Side-chain swaps in a minibinder against an Hpt domain

The target is an Hpt domain protein from Candidatus Accumulibacter: MDSIDSDADATPTFDPSIVQSLPMVADGSNPEFADRVLDMFTRNATTLLAAIDSAMQQGDAKALQRSAHTLKSSSATVGAMALSEKARDLEMRLRAGELPGTDWPQALRGAYDDFASALTRHRAAAEVAKAT

The starting binder has 85 residues: GEEEADRRAREMVQAAYDAVFELLLGARFNPDRDKEAREKILRRIKILKRILEKIRKKASSEELKRNIEDMKEILYELLKYLESQ

Backbone model:
């Protein structure tokens, strides 16, 4: 590798500014809405990861593509950018007619676990700030 | 049968999630300046609420029911915000 792609190196695990930019969060009228969106995403992502596992086992490329697409877009909406990038890569390969190797469910789950850890740390820091 | 109905419900829930997250992405507008966009979002909320109720009647698993409730709660809070603008 003769060059460094700093943009790829800068893809965040969790960018909380994304949900903070929702208008009802940004204007302070419903600051808890960000957590509602994040909770919805977390449960949806768990469902999608299970669906990806099942689609891989059954060889159902269309179901796999649909799940990857939803994971990509929902991850980006909540600021799970590293997970979104990995889901996008899978979706692009499926649209090109490739069937990805059996390591993709673990790779996606690993990226999700990284996001979930970052979210937990973010929430813990916010809770400490409120305890004053 | 039951397996086919449950598969359809899962697919509809996934499509509904796509629509809800697309709606949230679009909600990053200024509702005071974009009254036409506000009205489009309000219409889409009504459509999605109707779709979610249809999916709920088909959903057999608690996971799917909870996923539907998550979306309904998000749509309710977004509706409250838009109506207060």
């Amino acid at each position: 590798m003769d060059s460094i792609d700093s943009d790829a190196d800068a893809t965040p695990t969790f960018d909380p500014s994304i949900v903070q930019s929702l208008p009802m969060v940004a204007d302070g009228s419903n600051p808890e809405f960000a957590d509602r969106v994040l909770d919805m995403f977390t449960r949806n992502a768990t469902t999608l990861l299970a669906a990806i596992d099942s689609a891989m086992q059954q060889g159902d490329a269309k179901a796999l593509q649909r799940s990857a697409h939803t994971l990509k877009s929902s991850s980006a909406t909540v600021g799970a950018m590293a997970l979104s990038e990995k889901a996008r890569d899978l979706e692009m390969r499926l649209r090109a007619g490739e069937l990805p190797g059996t390591d993709w469910p673990q790779a996606l789950r690993g990226a999700y676990d990284d996001f979930a850890s970052a979210l937990t740390r973010h929430r813990a820091a916010a809770e400490v700030a409120k305890a004053t | 049968g039951e397996e086919e109905a449950d598969r359809r419900a899962r697919e509809m829930v996934q499509a509904a999630y796509d629509a809800v997250f697309e709606l949230l992405l679009g909600a990053r507008f200024n509702p005071d300046r974009d009254k036409e966009a506000r009205e489009k979002i309000l219409r889409r909320i009504k459509i999605l609420k109707r779709i979610l109720e249809k999916i709920r009647k088909k959903a057999s698993s608690e996971e799917l029911k909870r996923n539907i409730e998550d979306m309904k709660e998000i749509l309710y809070e977004l509706l409250k915000y838009l109506e207060s603008q």

The site centers on the target's hydrophobic F33, V37, M40 and F41, bordered by the hydroxyls of T70, S73, S74 and T77, the charges of R36 and R43, and a loop carrying L22, P23 and M24. The binder meets it with helix 1 (including positions 11 to 29) and helix 3 (including 63 to 81). All structures and binding effects here come from computed models of the complex, not from measurement. Each design modifies the incumbent, the best so far, and its swaps are carried forward only if it takes that place.

The first design swaps A to L at position 27 and L to Q at position 78, which graze target P23 and the M24/F33 pair, respectively. The predicted effect is neutral. Binder L27 rests against target P23 and M24 while Q78 stays marginal, so extra loop contact may be worth little.

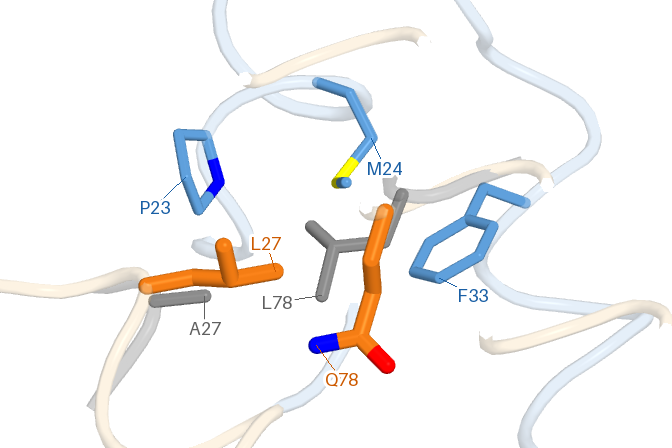
A to L at position 27 and L to Q at position 78 near target P23, M24 and F33, with old side chains gray, new ones orange and target residues blue. Only one of the repeated predictions is pictured each time, with dashes for its possible hydrogen bonds; the text follows the consensus of the predictions, so the two can differ.

Next come E to P at position 11, which salt-bridges target R66, and D to F at position 18, which hydrogen-bonds target T70. The pair is predicted to be harmless. Both polar links go, but the new ring covers target H69, T70 and S73, perhaps compensating.

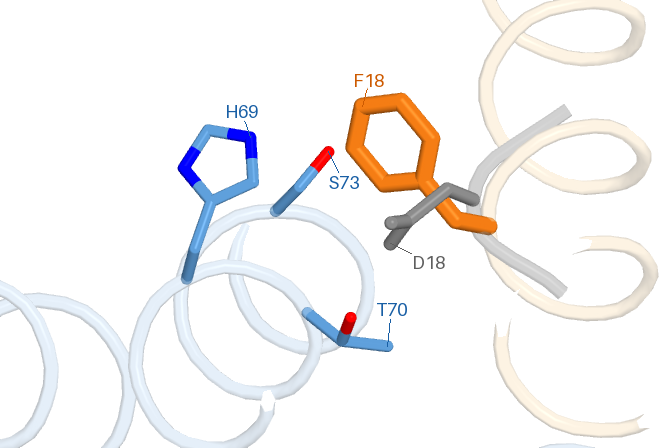
D to F at position 18, with target H69, T70 and S73.

Another design swaps Q to A at position 14, L to M at 24, R to E at 28 and F to M at 29. Binder Q14 hydrogen-bonds target R66 and T70, L24 touches target F33 and V37, R28 bonds to the target backbone at I18 and T77, and F29 has no stable partner. It underperforms in silico. Methionine keeps the leucine's partners, but alanine and glutamate lose the hydrogen bonds. Shrinking position 14 may contribute, though no swap is isolated.

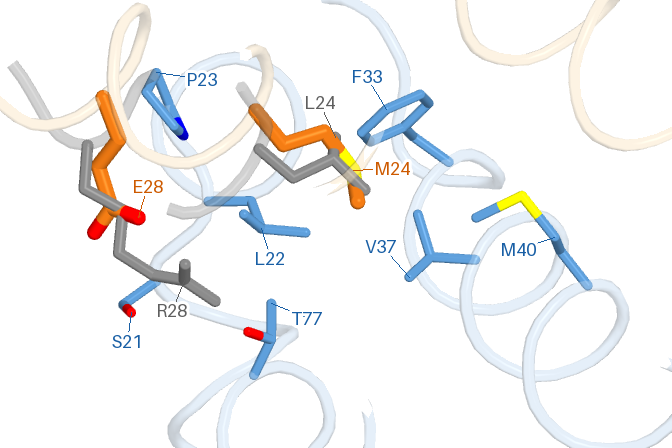
L to M at position 24 and R to E at position 28, with target P23, F33, V37 and T77.

On helix 3, E to L at position 63 replaces a hydrogen-bond partner of target T47, and M to V at position 71 alters a faint contact with target M40. The predicted effect is negative. Both newcomers only brush those residues. An exposed leucine or valine's low helix propensity could be responsible.

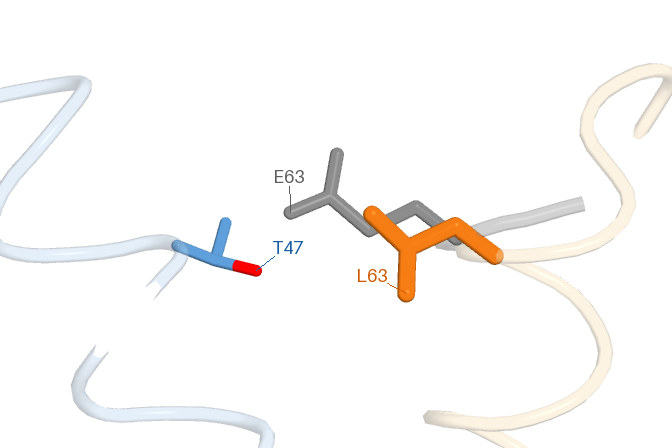
E to L at position 63, beside target T47.

The following design swaps Y to F at position 17, E to D at 63, E to N at 77 and Y to F at 81. On the target, the old residues meet M40 and N44; T47; N30, F33 and R36; and P23, M24 and D27, respectively. It ties with the incumbent in silico. Binder F17 nestles among target F41, N44, L48, T70 and S74, possibly offsetting lost polar links to T47, R36 and D27.

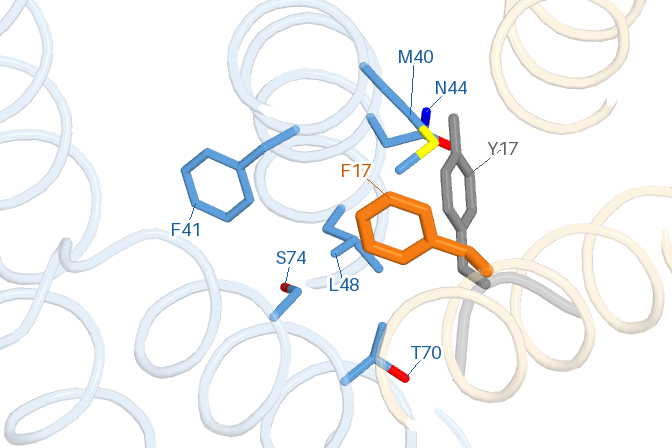
Y to F at position 17, with target F41, N44, L48, T70 and S74.

L to N at position 24, which lies against target F33 and V37, comes with A to K at 27, R to Q at 66 and M to L at 71, near target P23, R43 and M40 in turn. The predicted effect is strongly negative. Binder N24 only skims target L22 and F33, and binder R28 lets go of target L22 and T77. A short polar amide probably suits this hydrophobic patch poorly, though the other swaps may share the blame.

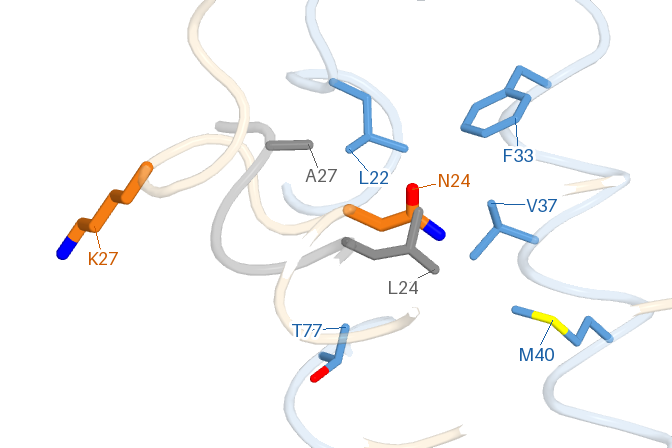
L to N at position 24 and A to K at position 27, with target L22, F33 and V37.

Now the swaps are Q to L at position 14, L to I at 24, D to Q at 70 and I to V at 74. Binder Q14 bonds to target R66 and T70, D70 salt-bridges target R43, and L24 and I74 share target F33 and V37. The set is predicted to be harmless. Leucine moves to target T47 and L48, glutamine hydrogen-bonds R43, and isoleucine and valine divide V37 and F33 between them. Keeping that patch covered may be enough.

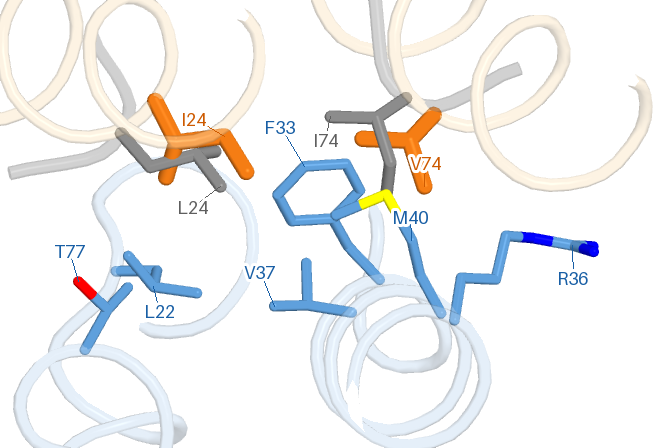
I to V at position 74 and L to I at position 24, with target F33, R36, V37, M40 and T77.

V to F at position 20 enlarges a residue resting on target M40, and L to F at position 78 enlarges one grazing target M24 and F33. This is predicted to be harmful. Binder F78 reaches target M24, but F20 hardly meets target M40, suggesting that the added bulk fits badly.

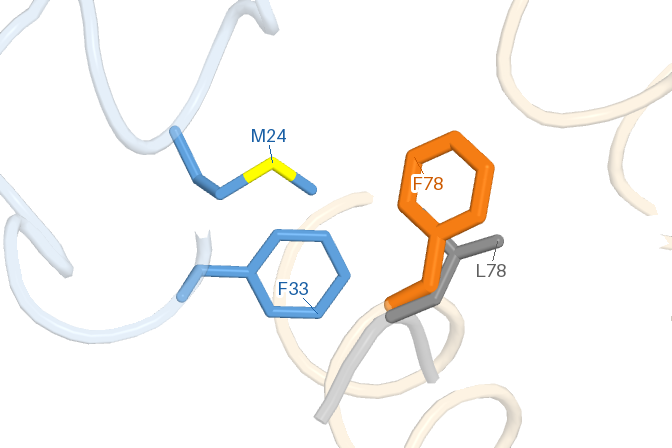
L to F at position 78, with target M24 and F33.

The next design swaps F to M at position 21, which contacts target M40, F41, S74 and T77, and Y to R at position 76, which has no lasting contact. It outperforms in silico and becomes the incumbent. Binder M21 keeps all those partners but M40, and its backbone hydrogen-bonds target T77. Binder Y17 gains target T70 and S74, and D18 bonds to target S73. A flexible side chain may let helix 1 settle better, although R76 could help indirectly.

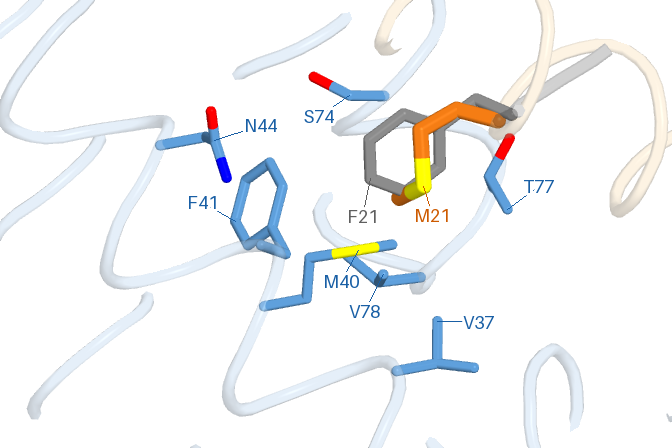
F to M at position 21, with target M40, F41, S74 and T77.

On this background come Y to Q at position 17, M to N at 21, R to N at 28 and M to E at 71. The first two old residues share target S74, the arginine holds target I18, S21, L22 and T77, and the last grazes target M40. The prediction is about unchanged. Binder N28 disengages, but Q17 and E71 hydrogen-bond target N44, and N21 bonds to target S73, S74 and T77. These polar links plausibly repay the lost contacts.

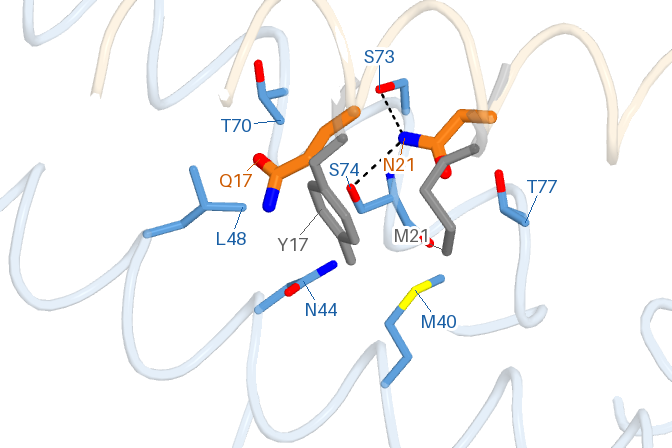
M to N at position 21 and Y to Q at position 17, with target N44, S73, S74 and T77.

Y to L at position 17, which touches target M40, N44, T70 and S74, is paired with L to V at position 78, now against target M24. The predicted effect is neutral. Leucine retains all but M40, and valine shifts to target F33. Position 17 apparently does not require a ring.

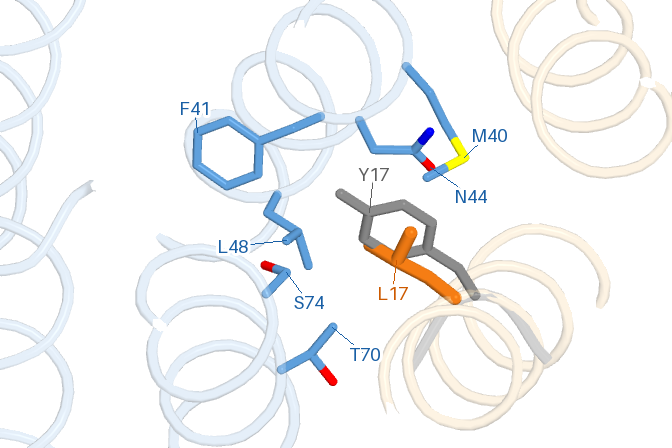
Y to L at position 17, with target M40, N44, T70 and S74.

Another design swaps Q to E at position 14, A to E at 27, R to E at 28 and L to K at 78. Binder Q14 meets target L48, R66 and T70, while the others lie around the target's L22 to M24 loop. It matches the incumbent in silico. Binder E14 hydrogen-bonds target S67, K78 keeps target M24, and E28 has no stable partner. The arginine's network thus seems dispensable here.

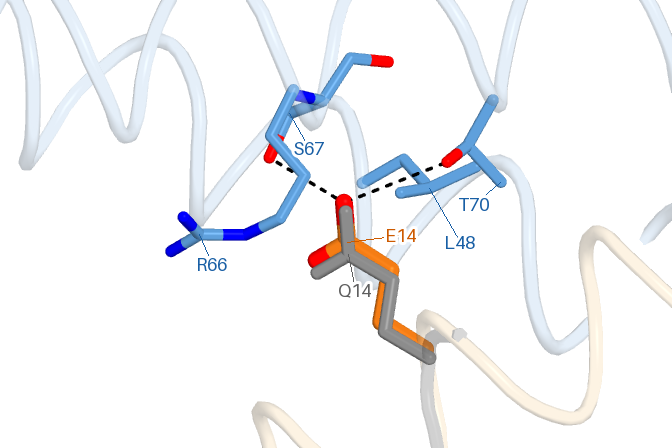
Q to E at position 14, with target L48, R66, S67 and T70.

Along helix 1, the swaps are Q to H at position 14, M to Q at 21, L to I at 24 and L to F at 25. The old target partners include L48 and T70; F41 and S74; F33 and V37; and T77, respectively. The set is predicted to be harmless. Histidine bonds to target T47, glutamine lies on S74 and T77, isoleucine turns to L22, and phenylalanine loses contact. Gains and losses may cancel.

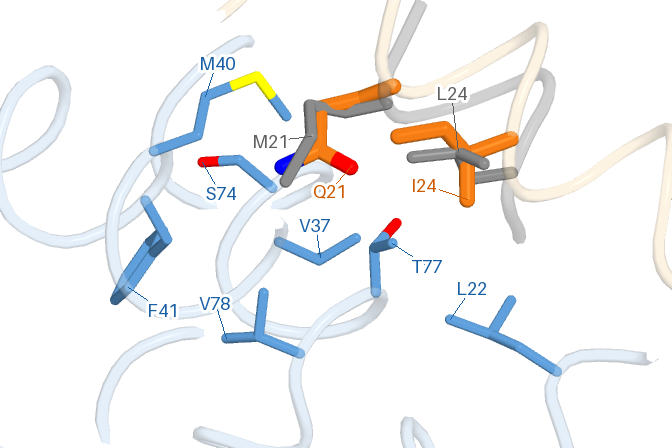
M to Q at position 21 and L to I at position 24, with target L22, V37, S74 and T77.

M to E at position 21, beside target F41, S74 and T77, comes with D to V at 70, E to G at 73 and E to R at 77. Binder D70 and E77 salt-bridge target R43 and R36, respectively, and E73 also touches R36. The design underperforms badly in silico. Both bridges vanish, binder R77 faces the like charge of target R36, and E21 leaves target F41 while bonding to S73 and S74. Repulsion, a partly buried carboxylate and a helix-loosening glycine are all plausible causes.

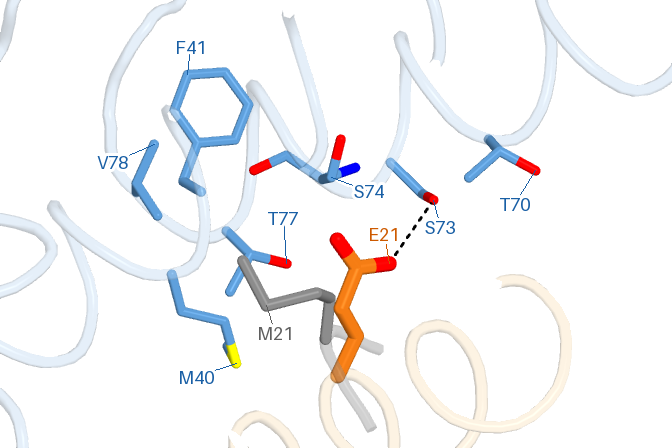
M to E at position 21, with target F41, S73, S74 and T77.

A to I at position 27 enlarges a residue grazing target P23, while R to K at position 28 replaces the hydrogen-bond donor to target I18, S21 and T77. The predicted effect is neutral. Isoleucine leans on target P23 and lysine finds no steady partner, again suggesting a forgiving edge.

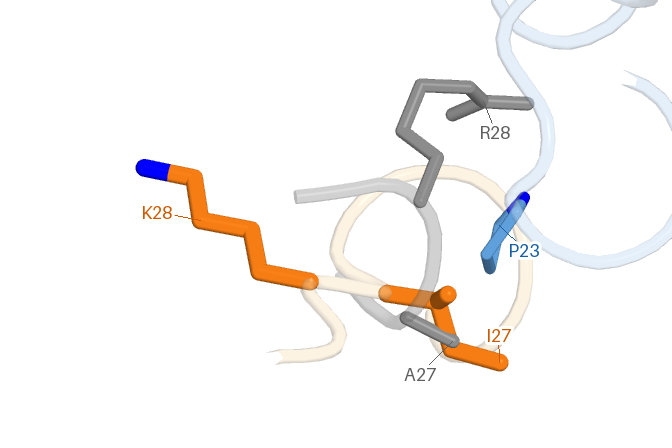
R to K at position 28 and A to I at position 27 near target P23, with the old binder overlaid on the new pose.

The next design swaps Y to F at position 17, L to V at 25, D to Q at 70 and M to Q at 71. The tyrosine touches target M40, N44, T70 and S74, the leucine T77, the aspartate M40 and R43, and the methionine, faintly, M40. The predicted effect is positive, making this the incumbent. Binder F17 adds target F41, which binder M21 gives up, and V25 keeps target T77. Both glutamines lie against target M40, with Q70 hydrogen-bonding R43. Closer packing around M40 and F41 may explain the gain, but F17 and Q70 each appeared in earlier ties, so credit belongs to the combination.

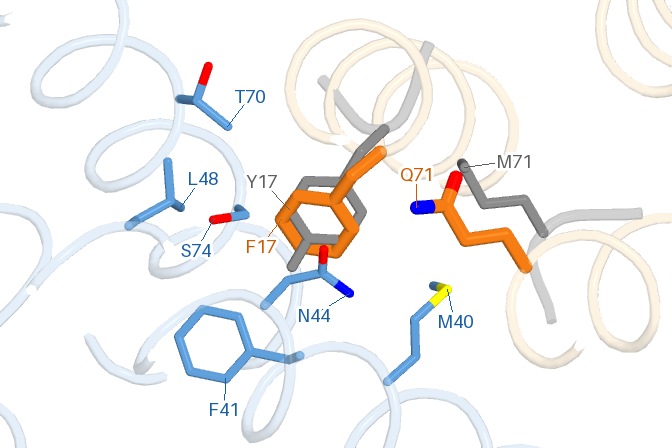
Y to F at position 17 and M to Q at position 71, with target M40, F41 and N44.

A to I at position 19, which lacks a target partner, accompanies Y to F at position 81, which touches target P23 and M24 and hydrogen-bonds D27. The pair is predicted to be harmless. Isoleucine stays out of contact, and the ring keeps P23 and M24 but loses D27, so the hydroxyl appears optional.

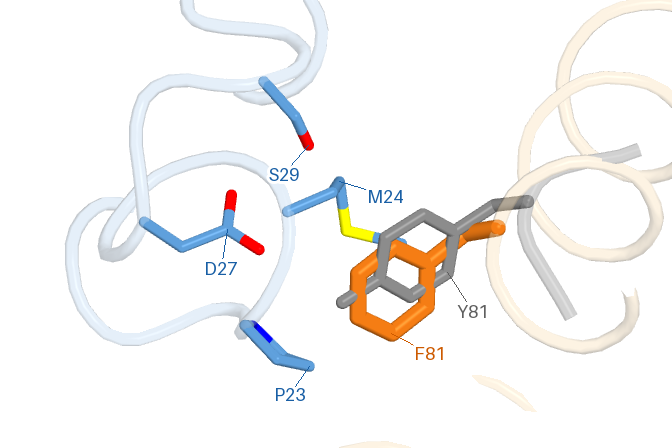
Y to F at position 81, with target P23, M24 and D27.

The best design overall carries F17, M21, V25, Q70, Q71 and R76, and outperforms the start in silico with a confidently predicted interface: GEEEADRRAREMVQAAFDAVMELLVGARFNPDRDKEAREKILRRIKILKRILEKIRKKASSEELKRNIEQQKEILRELLKYLESQ

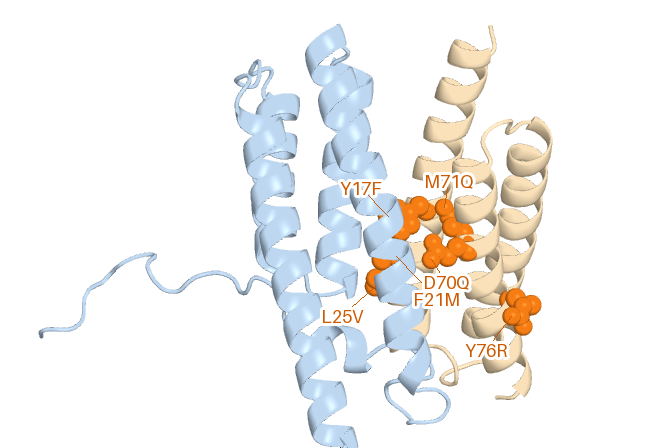
The final complex, with the target pale blue, the binder pale orange and side chains that differ from the start as orange spheres.

The predictions favor a binder that covers target F33, V37, M40 and F41 with moderately sized hydrophobic residues at positions 20, 24 and 74, plus phenylalanine at 17, where leucine and glutamine are also tolerated. Position 21, facing target S74 and T77, suits an uncharged, nonaromatic side chain such as methionine. On helix 3, they favor glutamines at 70 and 71 over target M40, an acid or amide at 77 near target N30 and R36, and a ring at 81 against the target loop. Binder positions 27 and 28 look more permissive.

The features to avoid, each seen only alongside other swaps, are a short polar residue at 24, a bulky ring at 20, a charge at 21, and stripping the acids from helix 3 while setting a positive charge against target R36.